# Design review of a nanobody against a Bacillales post-transcriptional regulator

The target was a post-transcriptional regulator from Bacillales, or possibly one domain of it.

Target sequence: MEVERHPVDFYKHQVEPVLQSKMEEFVLMGYDRVTIQEVWDCLHKKKWKKKADKFLHEVVADILTLSVGEYMSYLTIEAFKGPDYFSQFENEK

Starting nanobody, numbered sequentially: EVQLVESGGGVVQPGGSLRLSCVASRILSDLDVMAWYRQTPGNQRDWLATIHGLSLPFYADSVKGRFTVSRDNAKNTVYLQMNSLRPEDTALYYCRDLNRDYWGQGTLVTVSS

Predicted complex (target, then binder):
Amino acid sequence: MEVERHPVDFYKHQVEPVLQSKMEEFVLMGYDRVTIQEVWDCLHKKKWKKKADKFLHEVVADILTLSVGEYMSYLTIEAFKGPDYFSQFENEK
Amino acid sequence: EVQLVESGGGVVQPGGSLRLSCVASRILSDLDVMAWYRQTPGNQRDWLATIHGLSLPFYADSVKGRFTVSRDNAKNTVYLQMNSLRPEDTALYYCRDLNRDYWGQGTLVTVSS
Repeated sequence: MEVERHPVDFYKHQVEPVLQSKMEEFVLMGYDRVTIQEVWDCLHKKKWKKKADKFLHEVVADILTLSVGEYMSYLTIEAFKGPDYFSQFENEK
Repeated sequence: EVQLVESGGGVVQPGGSLRLSCVASRILSDLDVMAWYRQTPGNQRDWLATIHGLSLPFYADSVKGRFTVSRDNAKNTVYLQMNSLRPEDTALYYCRDLNRDYWGQGTLVTVSS
């Protein structure tokens, strides 16, 4: 039973070339350390919070429309998790 | 007031060609993702083609090889070239800005003998 996976994960291998293209777009904008996995994780946080079925062309559209601003917002949120995570760990001692 | 305006629809015989235009009210860039859809009465809008300035266009299987999407950023326009038209292509054709989720008003294409 695979009900806990997001429906878009079915397409991940098929859309890798589109994810690569998005990475290259961000490189043109000055982000040279972006990875396919980071783009994928960003999409999950920014566009795919709710589990809903999507057609392949919708997944492609979501990748192509991901903005550098959305990616920067994602990076900022991930950076804040680090201090909170560490603080939780210290309090447990 | 209107964000996207489609034009170029009309009546054409089977086997004929039409070119649809979609004029945006704002400057289009290579980062904009534009798409074409069509709708018949009583049905949902069907996706046809997607165009992005930095990647190859993407087509639905039903129109691949017959329809070509293109863009001219200098004119803020996206085109849909439709060749080898069939009666089944009769529909209201819509342009959509996928970044901002805007739709045009639609342009009617009728393919009839």

All structures and binding outcomes here were estimated computationally, and none was measured.

1. For predicted binding to the target, P57L in CDR2 was beneficial. Neither proline nor leucine made steady contact there. Nearby, binder Phe58 gained target Val18 and lost target His57, while binder Leu54 lost target Glu25. Removing proline's backbone constraint may have let the loop settle differently. This candidate became the template, the design on which further changes were made.

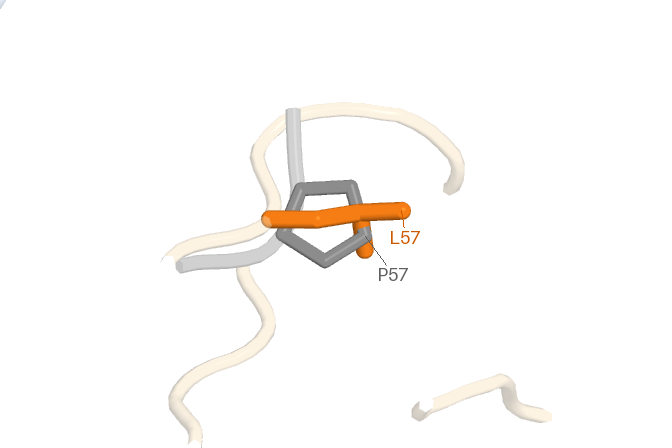
P57L, with the old side chain gray and the new one orange; target residues, blue in close-ups, are too distant to appear. In every panel, a dashed line is a polar contact in that particular model; the text counts only contacts that most of the models share.

2. Where V33Q in CDR1 and L56F in CDR2 were made, predicted affinity fell sharply. Binder Val33 had rested against target Leu64 and Thr65, and binder Leu56 had grazed target Ser21 and Leu64. The candidate had no reliable binding pose. A polar glutamine in a nonpolar contact or a bulky ring at the edge could each have been responsible.

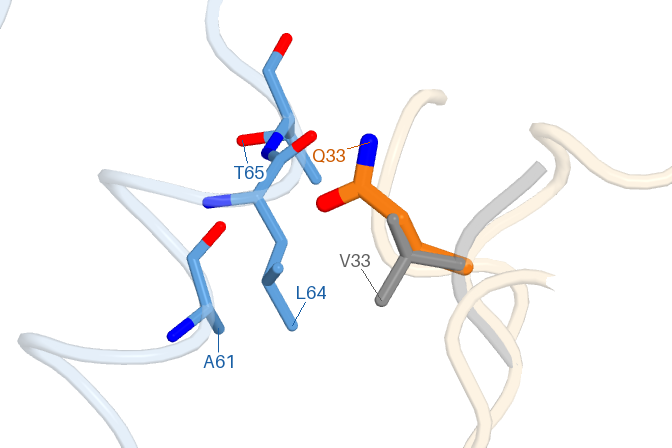
V33Q overlaid on the template's pose, with target Ala61, Leu64 and Thr65.

3. What D30S in CDR1 and D101G in CDR3 did, basically, was leave predicted binding about as it was. Neither position engaged the target steadily before or after, so the two negative charges appeared to contribute little. The template kept both aspartates.

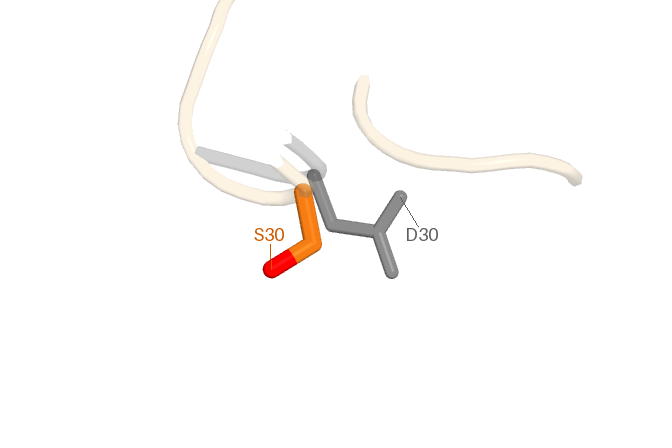
D30S, with no target residue near enough to draw.

4. As far as modelled binding went, V33S was severely detrimental. Valine's packing against target Leu64 and Thr65 gave way to a complex that could not be confidently placed. This single change showed that binder Val33 mattered, probably because its branched hydrocarbon covered a surface that small, polar serine could not.

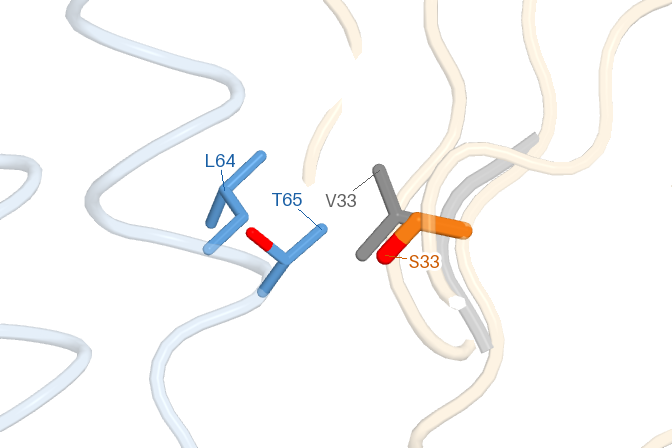
V33S overlaid on the template's pose, with target Leu64 and Thr65.

5. With L98Y and N99G in CDR3, expected affinity dropped steeply. Binder Leu98 had lightly touched target Ala61 and Thr65, and binder Asn99 had just reached the same threonine. No dependable pose remained. Tyrosine's bulk or glycine's flexibility may have disturbed the loop, but the two effects could not be separated.

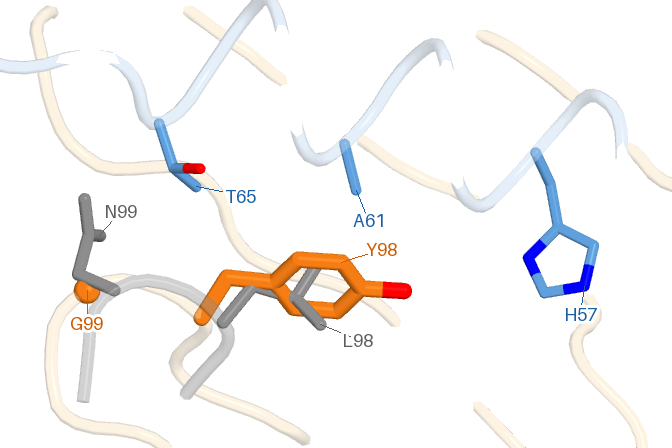
L98Y and N99G beside target His57, Ala61 and Thr65.

6. D30S alone left computed binding essentially as it was. Serine, like aspartate, made no lasting contact with the target, which agreed with candidate 3 in placing this CDR1 side chain outside the interface. The change was not kept.

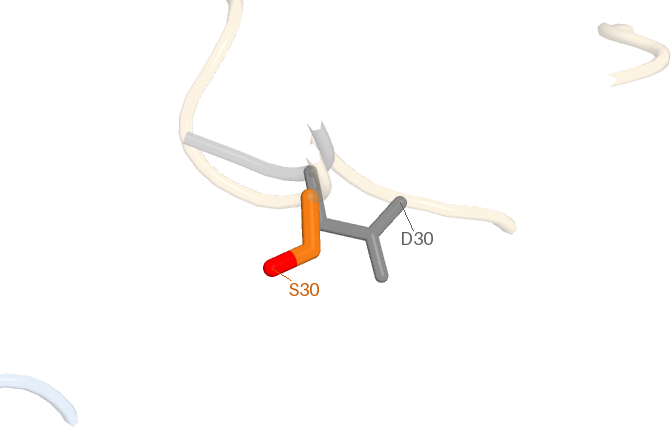
D30S, with no target residue in drawing range.

7. In terms of predicted binding, F58R in CDR2 was highly detrimental. The template's phenylalanine lay against target Val18, Val60 and Leu64, a hydrophobic patch on the helices, and with arginine no convincing pose emerged. The patch offered nothing to pair with a positive charge, so burying one there was probably costly.

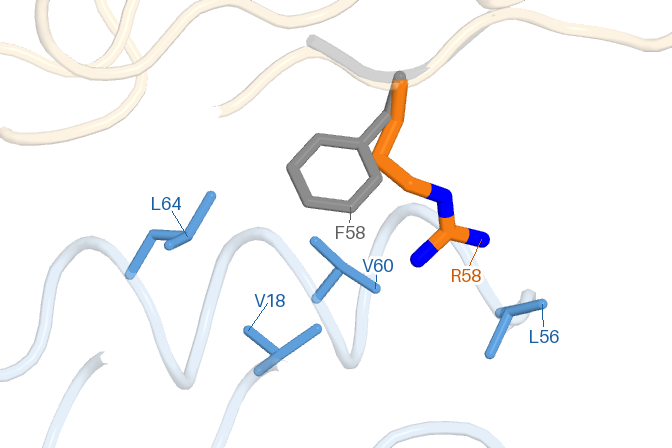
F58R overlaid on the template's pose, with target Val18, Leu56, Val60 and Leu64.

8. Where L98V was made, the binder's modelled affinity plunged. Leucine had only brushed target Ala61 and Thr65, yet valine left the binder without a credible pose. Such light contacts did not explain so large a loss. Leucine's length or shape may have supported CDR3 itself.

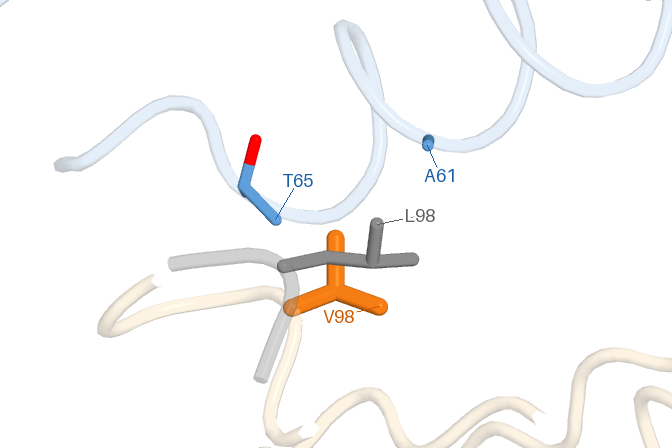
L98V beside target Ala61 and Thr65.

9. What H52K and L54I in CDR2 did was boost predicted binding greatly. Binder His52 had packed against target Leu64. Lysine kept that contact and added a salt bridge to target Glu25, despite the like charge of target Lys22 close by. Its long hydrocarbon stem and charged tip suit a site where nonpolar surface borders an acid. Binder position 54 had no steady contact as leucine or isoleucine, so the salt bridge was the likelier cause, although neither change was tested alone. Both joined P57L in the template.

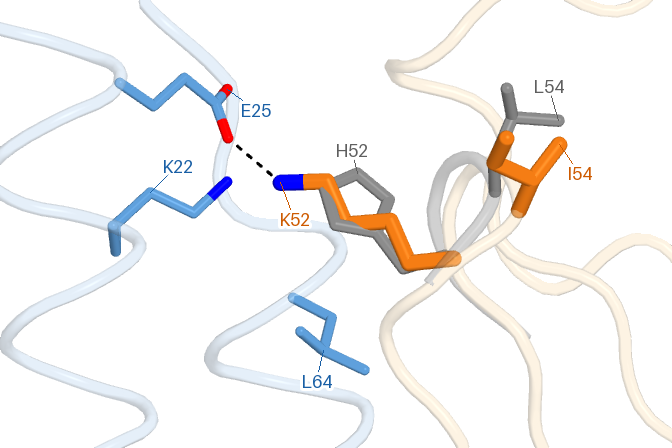
H52K and L54I with target Lys22, Glu25 and Leu64.

10. For computed binding, L56E in CDR2 was strongly detrimental. Binder Leu56 had skimmed target Ser21 and Leu64. Glutamate formed a hydrogen bond to that serine, and the pose shifted. The new bond apparently could not repay the cost of the shift or of drawing a charged group out of water.

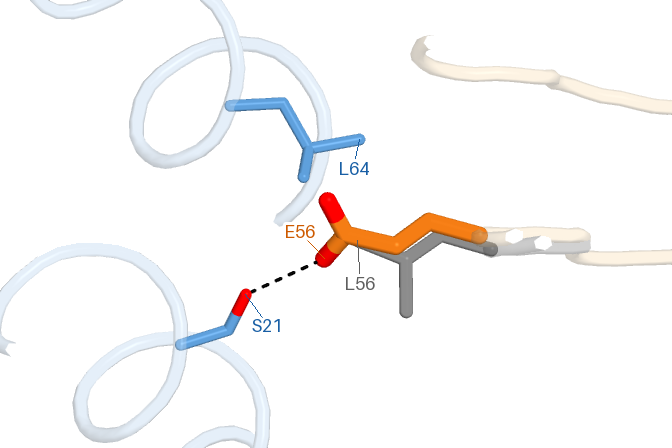
L56E beside target Ser21 and Leu64.

11. Once L31M in CDR1 and L98D in CDR3 were made, predicted affinity fell far below the template's. Binder Leu31 had lain against target Glu25 and Met29, with binder Leu98 just reaching target Ala61 and Thr65. The candidate could not be placed reliably. Aspartate was the more drastic substitution, at a position already shown to be sensitive, but methionine's share remained unknown.

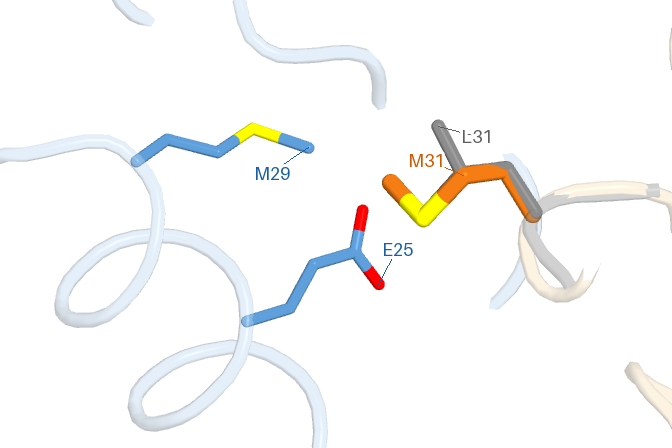
L31M overlaid on the template's pose, with target Glu25 and Met29.

12. L56I basically left expected binding where it was. Isoleucine grazed target Ser21 and Leu64 just as leucine had. Set beside the glutamate result, this suggested that the position cared more about nonpolar character than exact branching. The template retained leucine.

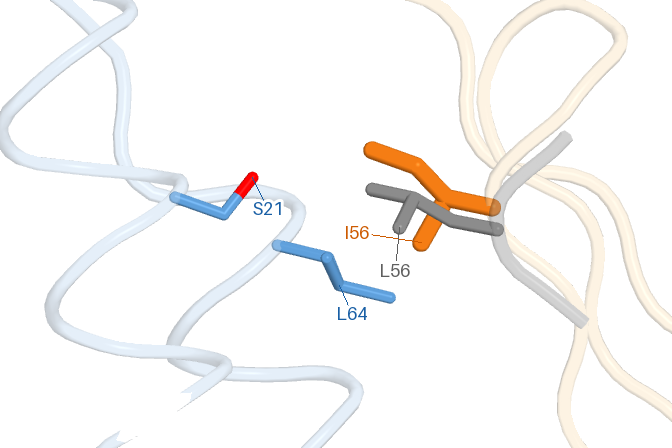
L56I beside target Ser21 and Leu64.

13. As far as predicted binding went, V33L was very damaging. Valine had fitted against target Leu64 and Thr65, whereas leucine yielded no trustworthy pose. Hydrophobicity alone was evidently insufficient. With the smaller serine also failing, the site seemed to require something close to valine's size and shape.

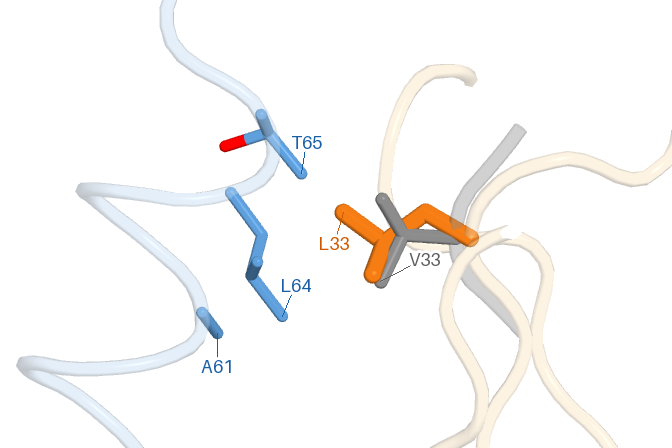
V33L overlaid on the template's pose, with target Ala61, Leu64 and Thr65.

14. Where L31F and L98F were made, modelled affinity declined. Binder Phe31 kept leucine's contact with target Met29 but lost target Glu25. Binder Phe98 packed against target Ala61, where leucine had only brushed that residue and target Thr65, and binder framework Tyr37 gained a hydrogen bond to target His57. A ring at position 98 was therefore compatible with a pose, but the new contacts apparently did not offset what the pair disturbed. Neither change was kept.

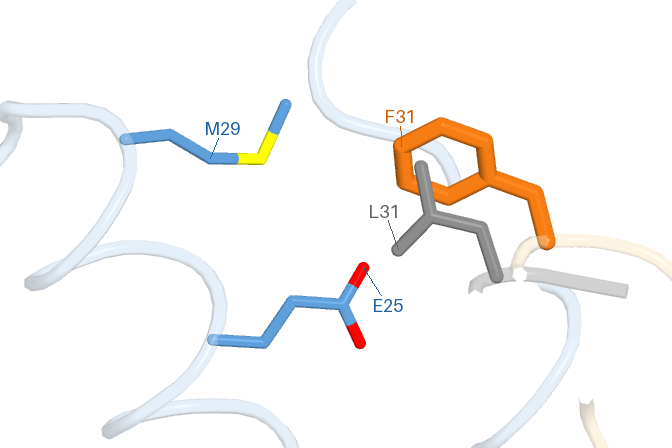
L31F beside target Glu25 and Met29.

15. What V33I and F58R did together was reduce predicted binding drastically. Binder Val33 had met target Leu64 and Thr65, and binder Phe58 had covered target Val18, Val60 and Leu64. No reliable pose survived their replacement. Since F58R had done as much alone, this said little about isoleucine.

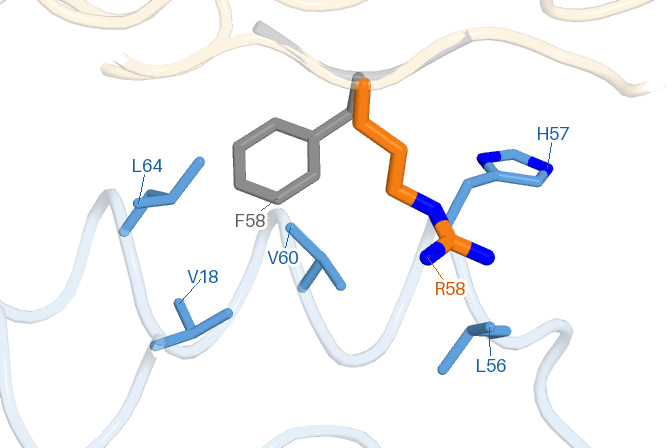
F58R overlaid on the template's pose, with target Val18, Leu56, His57, Val60 and Leu64.

16. For modelled binding, V33M with L98T was deeply detrimental. The original side chains sat along one target helix, at Ala61, Leu64 and Thr65, and the candidate found no settled position on the target. Long methionine echoed V33L and short, branched threonine echoed L98V, so either might have sufficed.

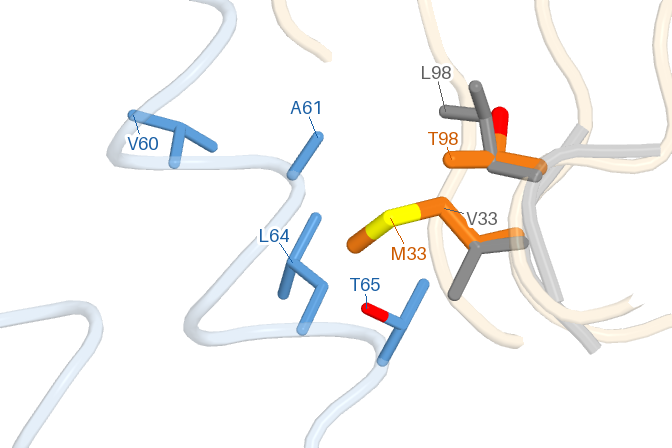
V33M and L98T overlaid on the template's pose, with target Val60, Ala61, Leu64 and Thr65.

17. Where S55G was made in CDR2, predicted affinity was roughly preserved. Neither residue held a contact with the target, and glycine's extra backbone freedom brought no evident benefit. Serine stayed in the template.

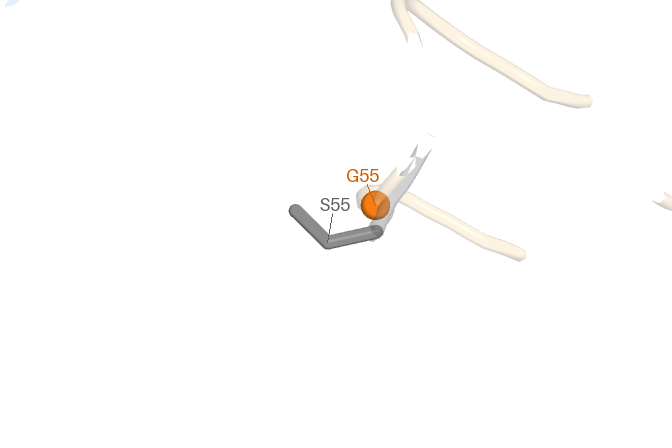
S55G, with no target residue close enough to show.

18. The effect of T50S in CDR2 and L98A in CDR3 was to cut computed binding severely. Binder Thr50 had lightly touched target Leu64, as binder Leu98 had target Ala61 and Thr65. Trimming both left no dependable pose. Lost bulk at position 98 would fit the L98V result, though T50S was never isolated.

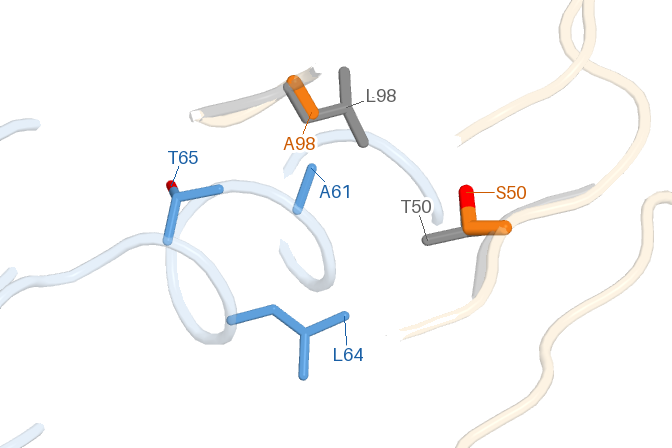
L98A and T50S overlaid on the template's pose, with target Ala61, Leu64 and Thr65.

19. As for expected binding, L31Q with V33Q was heavily detrimental. Binder Leu31 had leaned on target Glu25 and Met29, and binder Val33 on target Leu64 and Thr65. With both CDR1 side chains made polar, no convincing complex was modelled. Every candidate lacking Val33 had fared similarly, so the cost of L31Q itself remained open.

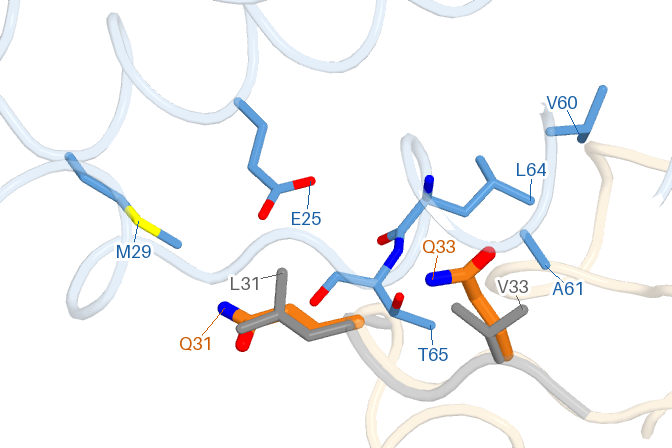
V33Q and L31Q overlaid on the template's pose, with target Glu25, Met29, Leu64 and Thr65 among the residues drawn.

The best design was candidate 9, carrying H52K, L54I and P57L. It was predicted to bind far better than the starting nanobody, with moderate confidence in the modelled interface.

Final sequence: EVQLVESGGGVVQPGGSLRLSCVASRILSDLDVMAWYRQTPGNQRDWLATIKGISLLFYADSVKGRFTVSRDNAKNTVYLQMNSLRPEDTALYYCRDLNRDYWGQGTLVTVSS

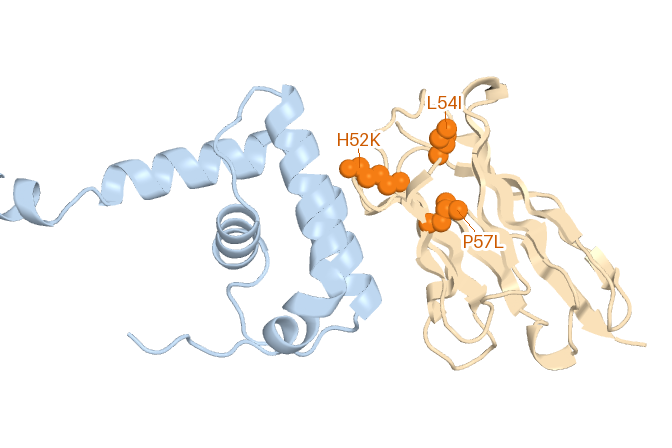
The whole final complex, with the target pale blue, the binder pale orange and side chains that differ from the start as orange spheres.

The predictions favored closely fitted nonpolar side chains on the target's helices, together with one complementary charge. Three binder residues converged on target Leu64. Aromatic Phe58 also covered target Val18 and Val60, compact Val33 also met target Thr65, and long, positive Lys52 also paired with target Glu25. Binder Leu31, against target Glu25 and Met29, and framework Trp47, against target His57, completed the interface, though the former was never changed alone and the latter never changed at all.

Around that core, the predictions favored leucine at binder position 98, leucine or isoleucine at 56, and leucine over proline at 57, even though these touched the target lightly or not at all. The changes tried at binder positions 30, 55 and 101 made little difference. The predictions argued against arginine at 58, glutamate at 56, a smaller polar or a larger side chain at 33, and shortening Leu98. Nor was a new hydrogen bond enough in itself, since both candidates that gained one were predicted to bind less well.